Client: My target is a chagasin domain-containing protein of the proteinase inhibitor I42 family, from Methylocystis. The site spans several strands and the loops and short helical turns beside them.

Target sequence: MVREMAIAALLLASPALADETLRLRPGASTTLRLSETPSTGYTWRLDTAASAGLDHLQIVDGGHQRGKNLPGAPGQRLWTLRARTPGTATIRFAYQRPWEPDPVETRAVVVEISP

Starting nanobody: QVQLQESGGGLVQPGSSLRLSCAASGFNFDGFSMHWVRQAPGKGPEWVSIISDDGGITNYATSVKGRFSISRDNPSKTLYLQMNSLRPEDSAVYYCARLSALYSGPYYKGLNFDYRGQGTQVTVSS

Backbone model:
């Protein structure tokens, strides 16, 4: 009869809910790109309360990068991720207008860090 | 290094107008939404306005809507706030700010600014 942290093991099944999984070694960096159209007021934000394992990463918001020179074309929000220590991070992003309480879209990115 | 420098404040009478400016450097200004916040003595910070990175979307706090207008000039890396019909309750230090990409909880109440300038004083008195 066991009442262990089986709930924690169910949270580790979060990779089955991920929109993307990245695999990095400690010290490696990558750029994550999320499509956005900020002229609509929406932009990608990182939701720290919904995320887990962020202490395994160094995360830098690089801002919006425009795509092609077409009127109204979407660009990308750039996120530089640097792996610090072995483990798993689940980064949850929200696509949201800053003055509105709820996002219209969310994304989960799992980062697996192993030697 | 990210730097923001506000200017254009002053002492004015009620009903007057002022235009605030914010010079930005050290980051890709045209890739970030920008904000004005203000802080009166003895009060916490109050969000005033937002403008999207390309200037296409703006919004305002209810207390200033219809009187204040935010704008930006991306080639010169400058943010503006036109303040019309000023009232004594608009007296505050005004800051331009870039929001933190990392947040917790409702955006409006959980505003975390990762960079702001030293501010410019606006005083409205008769």
């Amino acid at each position: 009869m066991v009442r262990e942290m089986a709930i924690a093991a169910l949270l580790l099944a979060s990779p089955a809910l991920a929109d993307e999984t990245l695999r990095l070694r400690p010290g490696a960096s990558t750029t994550l790109r999320l499509s956005e159209t900020p002229s609509t007021g929406y932009t990608w934000r990182l939701d720290t309360a919904a995320s887990a394992g962020l202490d395994h990463l160094q995360i830098v918001d690089g801002g919006h990068q425009r795509g092609k020179n077409l009127p109204g074309a979407p660009g990308q929000r750039l996120w530089t991720l640097r792996a610090r220590t072995p483990g798993t991070a689940t980064i949850r992003f929200a696509y949201q207008r800053p003055w509105e309480p709820d996002p219209v879209e969310t994304r989960a990115v799992v980062v697996e860090i192993s030697p | 290094q990210v730097q923001l420098q506000e200017s254009g404040g002053g002492l004015v009478q009620p009903g007057s107008s002022l235009r605030l400016s914010c010079a930005a450097s050290g980051f890709n200004f045209d890739g970030f939404s920008m904000h004005w916040v203000r802080q009166a003595p003895g009060k916490g910070p109050e969000w005033v306005s937002i403008i999207s990175d390309d200037g296409g979307i703006t919004n305002y706090a209810t207390s200033v809507k219809g009187r204040f207008s935010i704008s930006r000039d991306n080639p010169s890396k400058t943010l503006y706030l036109q303040m019309n019909s000023l009232r004594p309750e608009d007296s505050a230090v005004y800051y331009c700010a870039r929001l933190s990409a990392l947040y917790s909880g409702p955006y409006y109440k959980g505003l975390n600014f990762d960079y702001r300038g030293q501010g410019t004083q606006v005083t409205v008195s008769s």

Consultant: Each verdict here, like each structure, reflects how a prediction model sees the interface, with no laboratory measurement behind it. Numbering is sequential along each chain, not an antibody scheme. Every mutant is compared with the template, the best design so far.

Client: In the nanobody's CDR1, Asn28 hydrogen-bonds to the backbone of target Gly62. What does N28E do?

Consultant: The modelled interface deteriorates sharply, and no reliable pose emerges. Glutamate cannot donate a hydrogen bond as the amide can, which may be the reason.

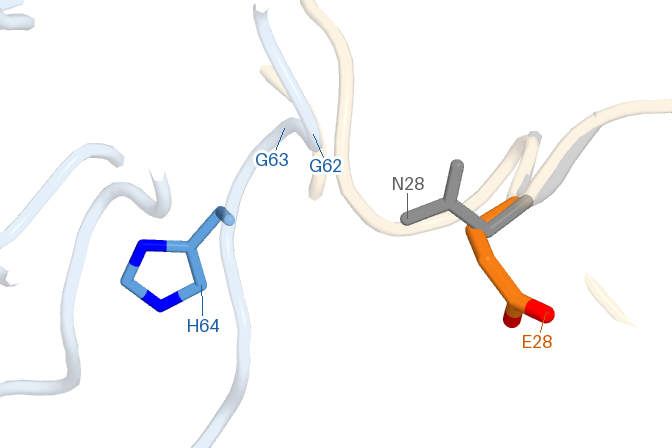
N28E is laid onto the earlier pose near target Gly62, Gly63 and His64, with the old side chain gray, the new one orange and target residues blue. Throughout, dashed lines are the polar contacts of just the one model drawn; the description keeps to bonds found in a majority of the models.

Client: Leu102 in CDR3 rests against target Leu46. How about L102S?

Consultant: It is predicted to be harmless but no better, so the template stays. Serine meets target Thr48 instead, suggesting that the leucine contact is dispensable.

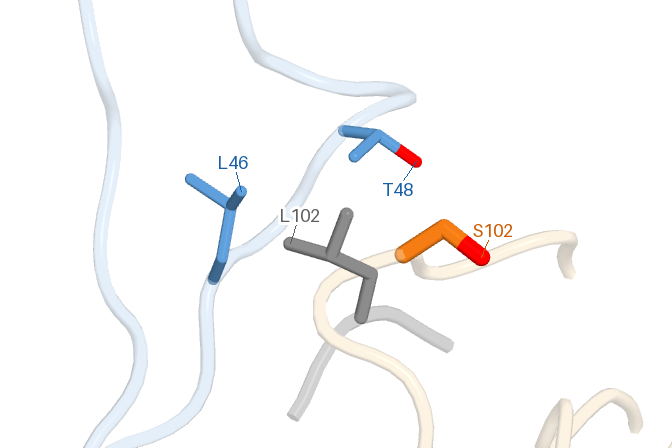
L102S is shown with target Leu46 and Thr48.

Client: And S52D, where the CDR2 serine grazes target Pro38?

Consultant: The calculation disfavors it and finds no convincing placement for the nanobody. A larger, charged group may fit poorly beside that nonpolar ring.

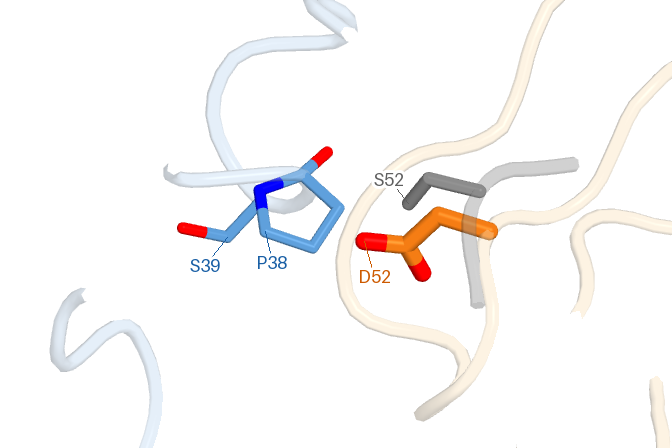
S52D appears beside target Pro38 and Ser39.

Client: Ala101 in CDR3 shares a backbone hydrogen bond with target Leu46 and touches Asp61 and Trp79. What about A101V?

Consultant: The prediction is essentially level, so it isn't kept. The pose shifts, and valine lies against target Asp61 and bonds to its backbone, apparently trading one anchor for a comparable one.

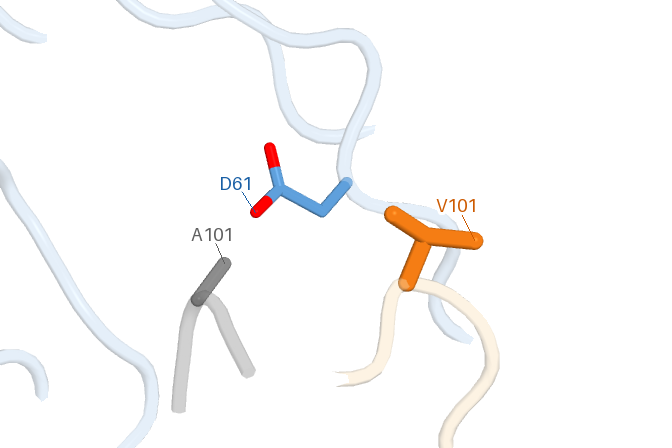
A101V is shown at target Asp61, with the old binder laid onto the new pose.

Client: Does L102I matter, given the leucine's contact with target Leu46?

Consultant: There is no appreciable predicted change, and leucine stays. Isoleucine reaches target Pro98 in a shifted pose, so this position seems to need no particular partner.

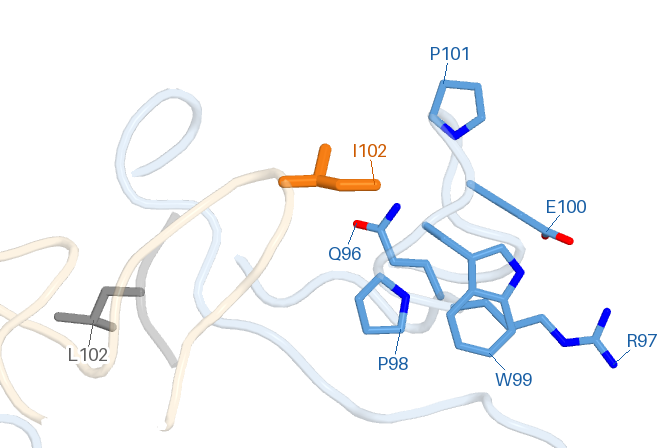
L102I is overlaid in the new pose, near target residues Gln96 through Pro101.

Client: What if A101P replaces the alanine that sits by target Leu46, Asp61 and Trp79?

Consultant: The modelled interface improves, and this becomes the template. In a shifted pose, proline touches target Asp61 and accepts a backbone hydrogen bond from it. Binder Tyr103 gains contact with target Ile59, while binder Asp53 approaches the like-charged target Glu36. Valine reaches Asp61 too without benefit, so proline's advantage may be that its ring stiffens the loop.

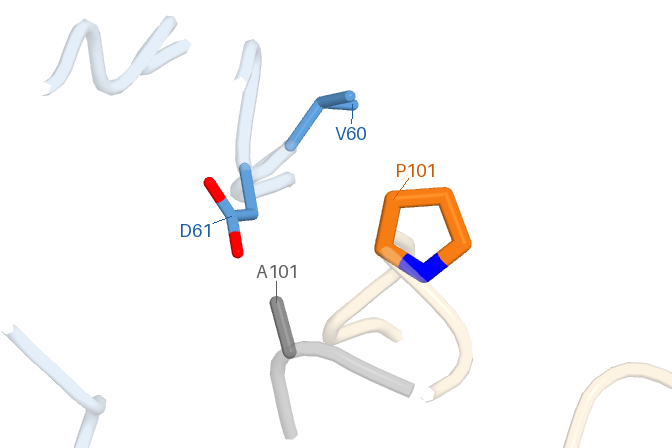
A101P is overlaid in the new pose, beside target Val60 and Asp61.

Client: Asp54 in CDR2 touches target Ser39 and hydrogen-bonds to its backbone. How does D54F fare?

Consultant: The calculation is indifferent, and the template stands. Phenylalanine keeps the contact without the hydrogen bond, which therefore probably contributes little.

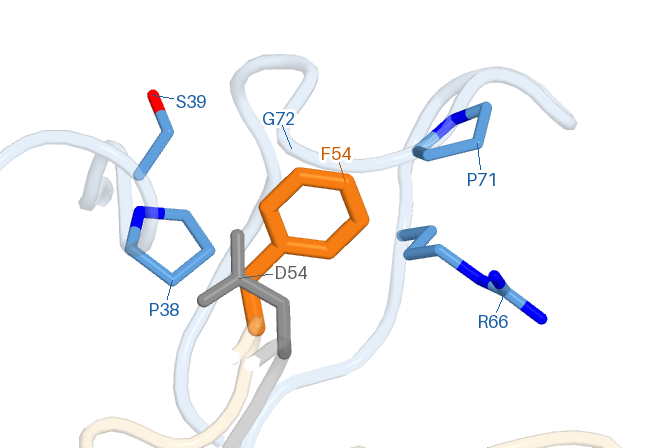
D54F is shown with target residues including Pro38, Ser39 and Arg66.

Client: Binder Leu102 now lies against target Gln58. What happens with L102W?

Consultant: That is a predicted loss. Tryptophan reaches target Thr48 and Ile59, but the pose moves and binder Tyr103 loses Ile59. Since serine and isoleucine are tolerated on the earlier template, bulk is the likely problem.

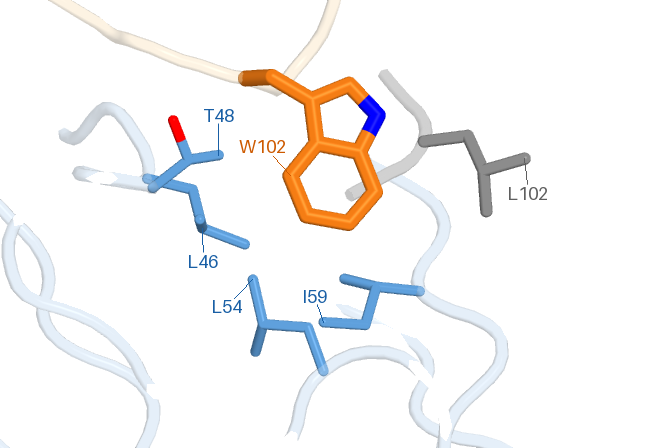
L102W is overlaid in the new pose, among target Leu46, Thr48, Leu54 and Ile59.

Client: Binder Asp53 touches target Pro38 and His64, forms a salt bridge with Arg66 and sits near Glu36. What about D53S?

Consultant: It is favored by the calculation and joins the template. Serine only brushes Pro38 and His64, and the salt bridge goes, as does binder Asp30's backbone hydrogen bond to Arg66. Relieving repulsion from Glu36 plausibly outweighs those losses.

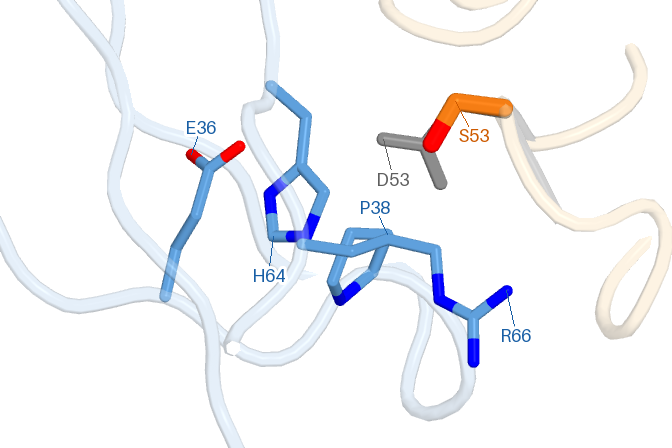
D53S appears with target Glu36, Pro38, His64 and Arg66.

Client: Gly105 in CDR3 skims target Leu54 and Asp55. What does G105I bring?

Consultant: It is predicted to be harmful. Isoleucine presses on Asp55, and binder Leu102 moves from target Gln58 to Val60. A greasy group may suit that carboxylate poorly, or the loop may need glycine's flexibility.

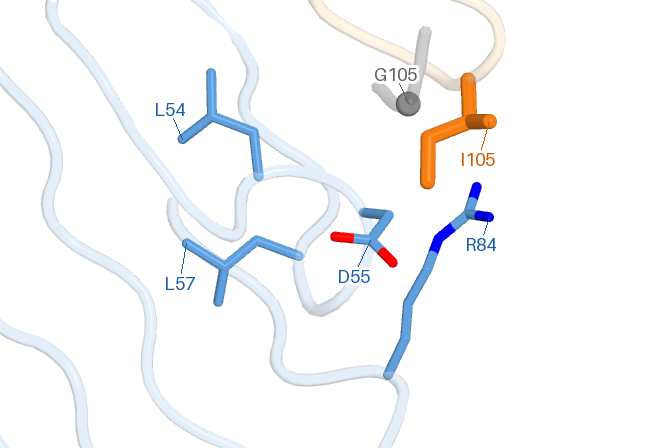
G105I is shown near target Leu54, Asp55, Leu57 and Arg84.

Client: Ile57 in CDR2 covers target Ser39, Thr40, Gly41 and Trp99. And I57T?

Consultant: A predicted gain, carried into the template. Threonine still touches Gly41 and Trp99 and adds hydrogen bonds to the backbone of Ser39 and Gly41. Its hydroxyl likely satisfies polar groups that isoleucine can only cover.

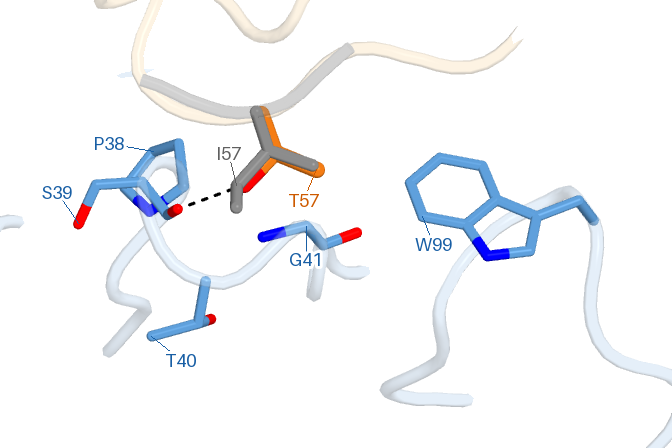
I57T appears with target Pro38 through Gly41 and Trp99.

Client: Binder Tyr103 nestles among target Leu46, Thr48, Ile59 and Trp79, pairing backbones with Ile59. How does Y103N do?

Consultant: The calculation strongly disfavors it. Asparagine finds no lasting contact, the pose shifts, and binder Pro101 leaves target Asp61 for Leu46. New contacts from binder Leu99 to target Arg45 and Pro98 don't compensate. The aromatic ring probably anchors CDR3 on this largely hydrophobic patch.

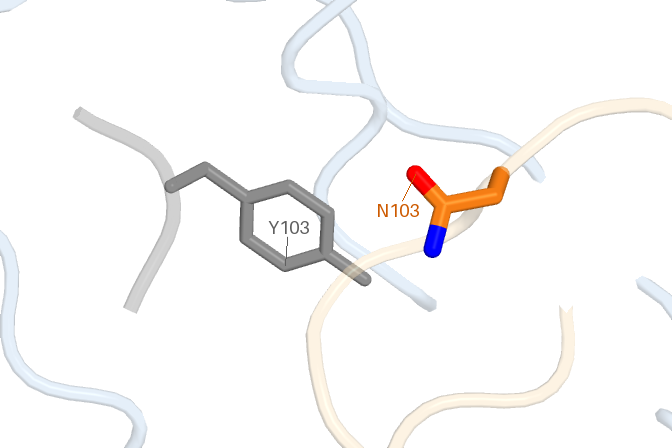
Y103N is overlaid in the new pose, with no target residue near enough to draw.

Client: Leu111 in CDR3 has no consistent contact with the target. What about L111G?

Consultant: The substitution is predicted to be helpful, and the template takes it. Glycine has no stable partner on the target either, so the contacts don't explain the result.

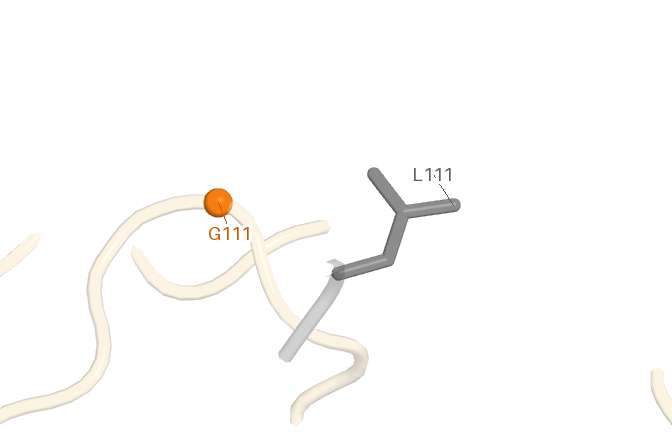
L111G is overlaid in the new pose, with no target residue in drawing range.

Client: Phe32 in CDR1 lies across target Asp61, Gly62 and Gly63. What follows from F32K?

Consultant: A large predicted loss. The nanobody adopts a different pose, in which lysine holds on to nothing on the target. The glycines probably expose a flat surface that suits a ring better than a flexible, charged chain.

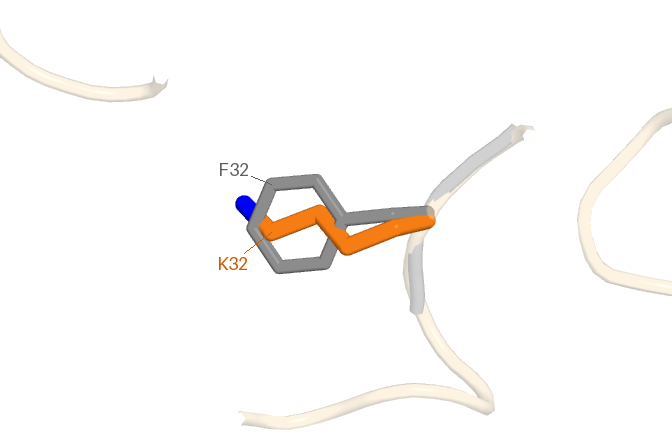
F32K is overlaid in the new pose, without any target residue close enough to show.

Client: And S104R, at the CDR3 serine touching target Gln58?

Consultant: It comes out about even in the calculation and isn't adopted. Arginine makes no persistent contact, and the pose shifts. Binder Asn28 and Pro101 lose their hydrogen bonds and Tyr103 loses target Leu46. Gains may offset this: binder Gly31 bonds to target Arg77, and binder Leu99 meets target Arg45 and Pro98.

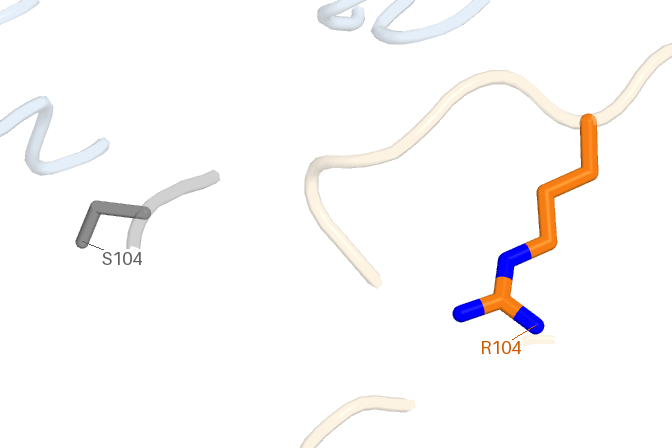
S104R is overlaid in the new pose, with no target residue close enough to appear.

Client: Binder Ser52 now sits against target Pro38. What does S52F do?

Consultant: The modelled interface deteriorates. Phenylalanine reaches target Pro38, Gly41, Thr43, Pro98 and Trp99, but binder Ile50 loses Pro98 and Trp99, and binder Thr57 loses its bond to Gly41. The ring seems to crowd its neighbors. With aspartate also disfavored, this position probably needs something small and neutral.

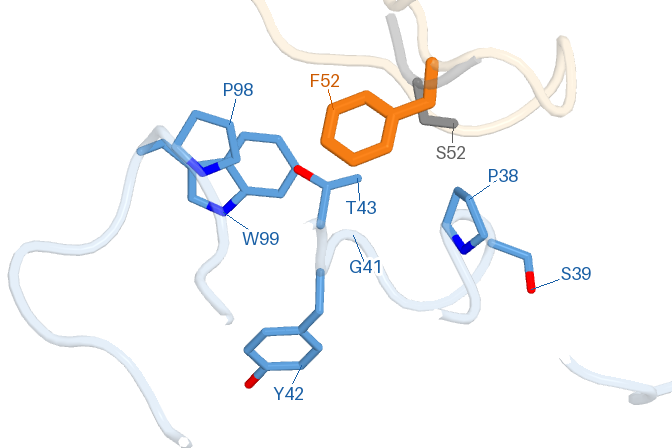
S52F is shown among target residues including Pro38, Gly41, Thr43, Pro98 and Trp99.

Client: Asn59 in CDR2 leans on target Trp99. How about N59M?

Consultant: The modelled interface holds steady, so asparagine stays. Methionine leans on the same ring, which apparently accepts either partner.

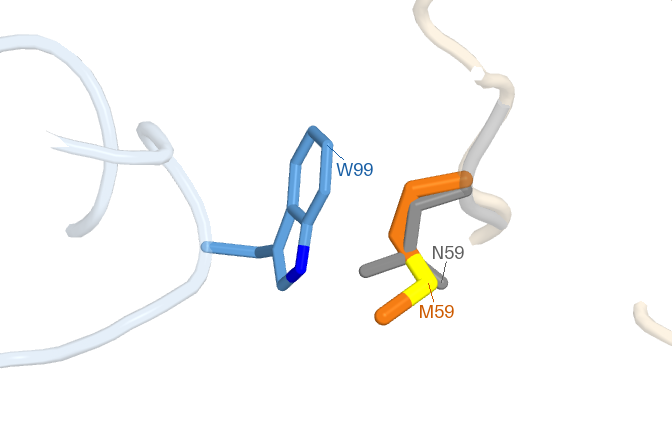
N59M appears beside target Trp99.

Client: Binder Pro101 has its packing and backbone bond with target Asp61. What about P101V?

Consultant: It is predicted to be very harmful. The pose shifts, valine meets target Thr48, and binder Ser100 bonds to target Asp61 and Leu46. Binder Tyr103 loses Leu46 and its backbone bond to target Ile59, while binder Ser52 loses target Pro38. Valine matches alanine on the starting template, so the cost probably comes from losing proline's restraint on the loop.

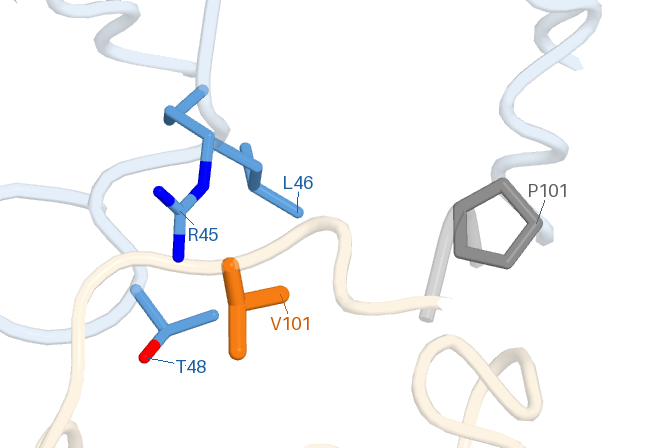
P101V is overlaid in the new pose, near target Arg45, Leu46 and Thr48.

Client: Which design is best overall?

Consultant: The template with D53S+I57T+A101P+L111G. It is a large predicted gain over the start, and its interface is modelled with confidence.

Final sequence: QVQLQESGGGLVQPGSSLRLSCAASGFNFDGFSMHWVRQAPGKGPEWVSIISSDGGTTNYATSVKGRFSISRDNPSKTLYLQMNSLRPEDSAVYYCARLSPLYSGPYYKGGNFDYRGQGTQVTVSS

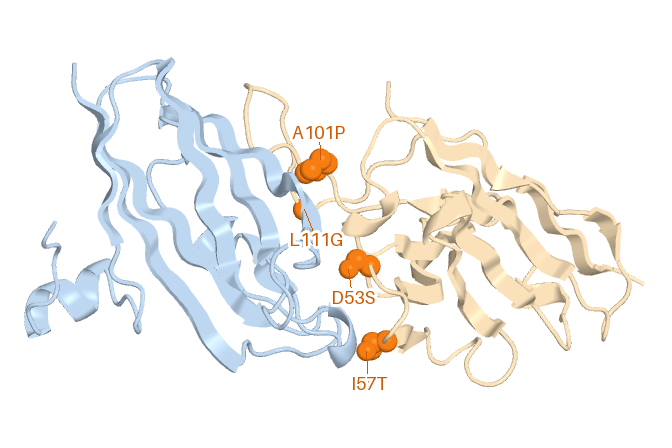
The final complex shows the target in pale blue and the binder in pale orange, with substituted side chains as orange spheres.

Client: So what does this target want from a binder?

Consultant: The predictions favor aromatic anchors, with binder Phe32 over target Asp61 to Gly63 and binder Tyr103 on target Leu46, Ile59 and Trp79. They also favor hydrogen bonds to the target backbone between Ile59 and His64, supplied by the binder's Asn28 amide and the backbones of Gly31, Tyr103 and a rigid Pro101.

In CDR2 they prefer small, neutral residues at 52 and 53 and a hydroxyl at 57, leaving Ile50 room against target Pro98 and Trp99. Glycine at binder 111 is favored for unclear reasons, while 54, 59 and 104 tolerate the substitutions tried. The calculations argue against acids at binder 28, 52 and 53, bulk at 52 and 105, tryptophan at 102, and giving up the proline or either aromatic anchor.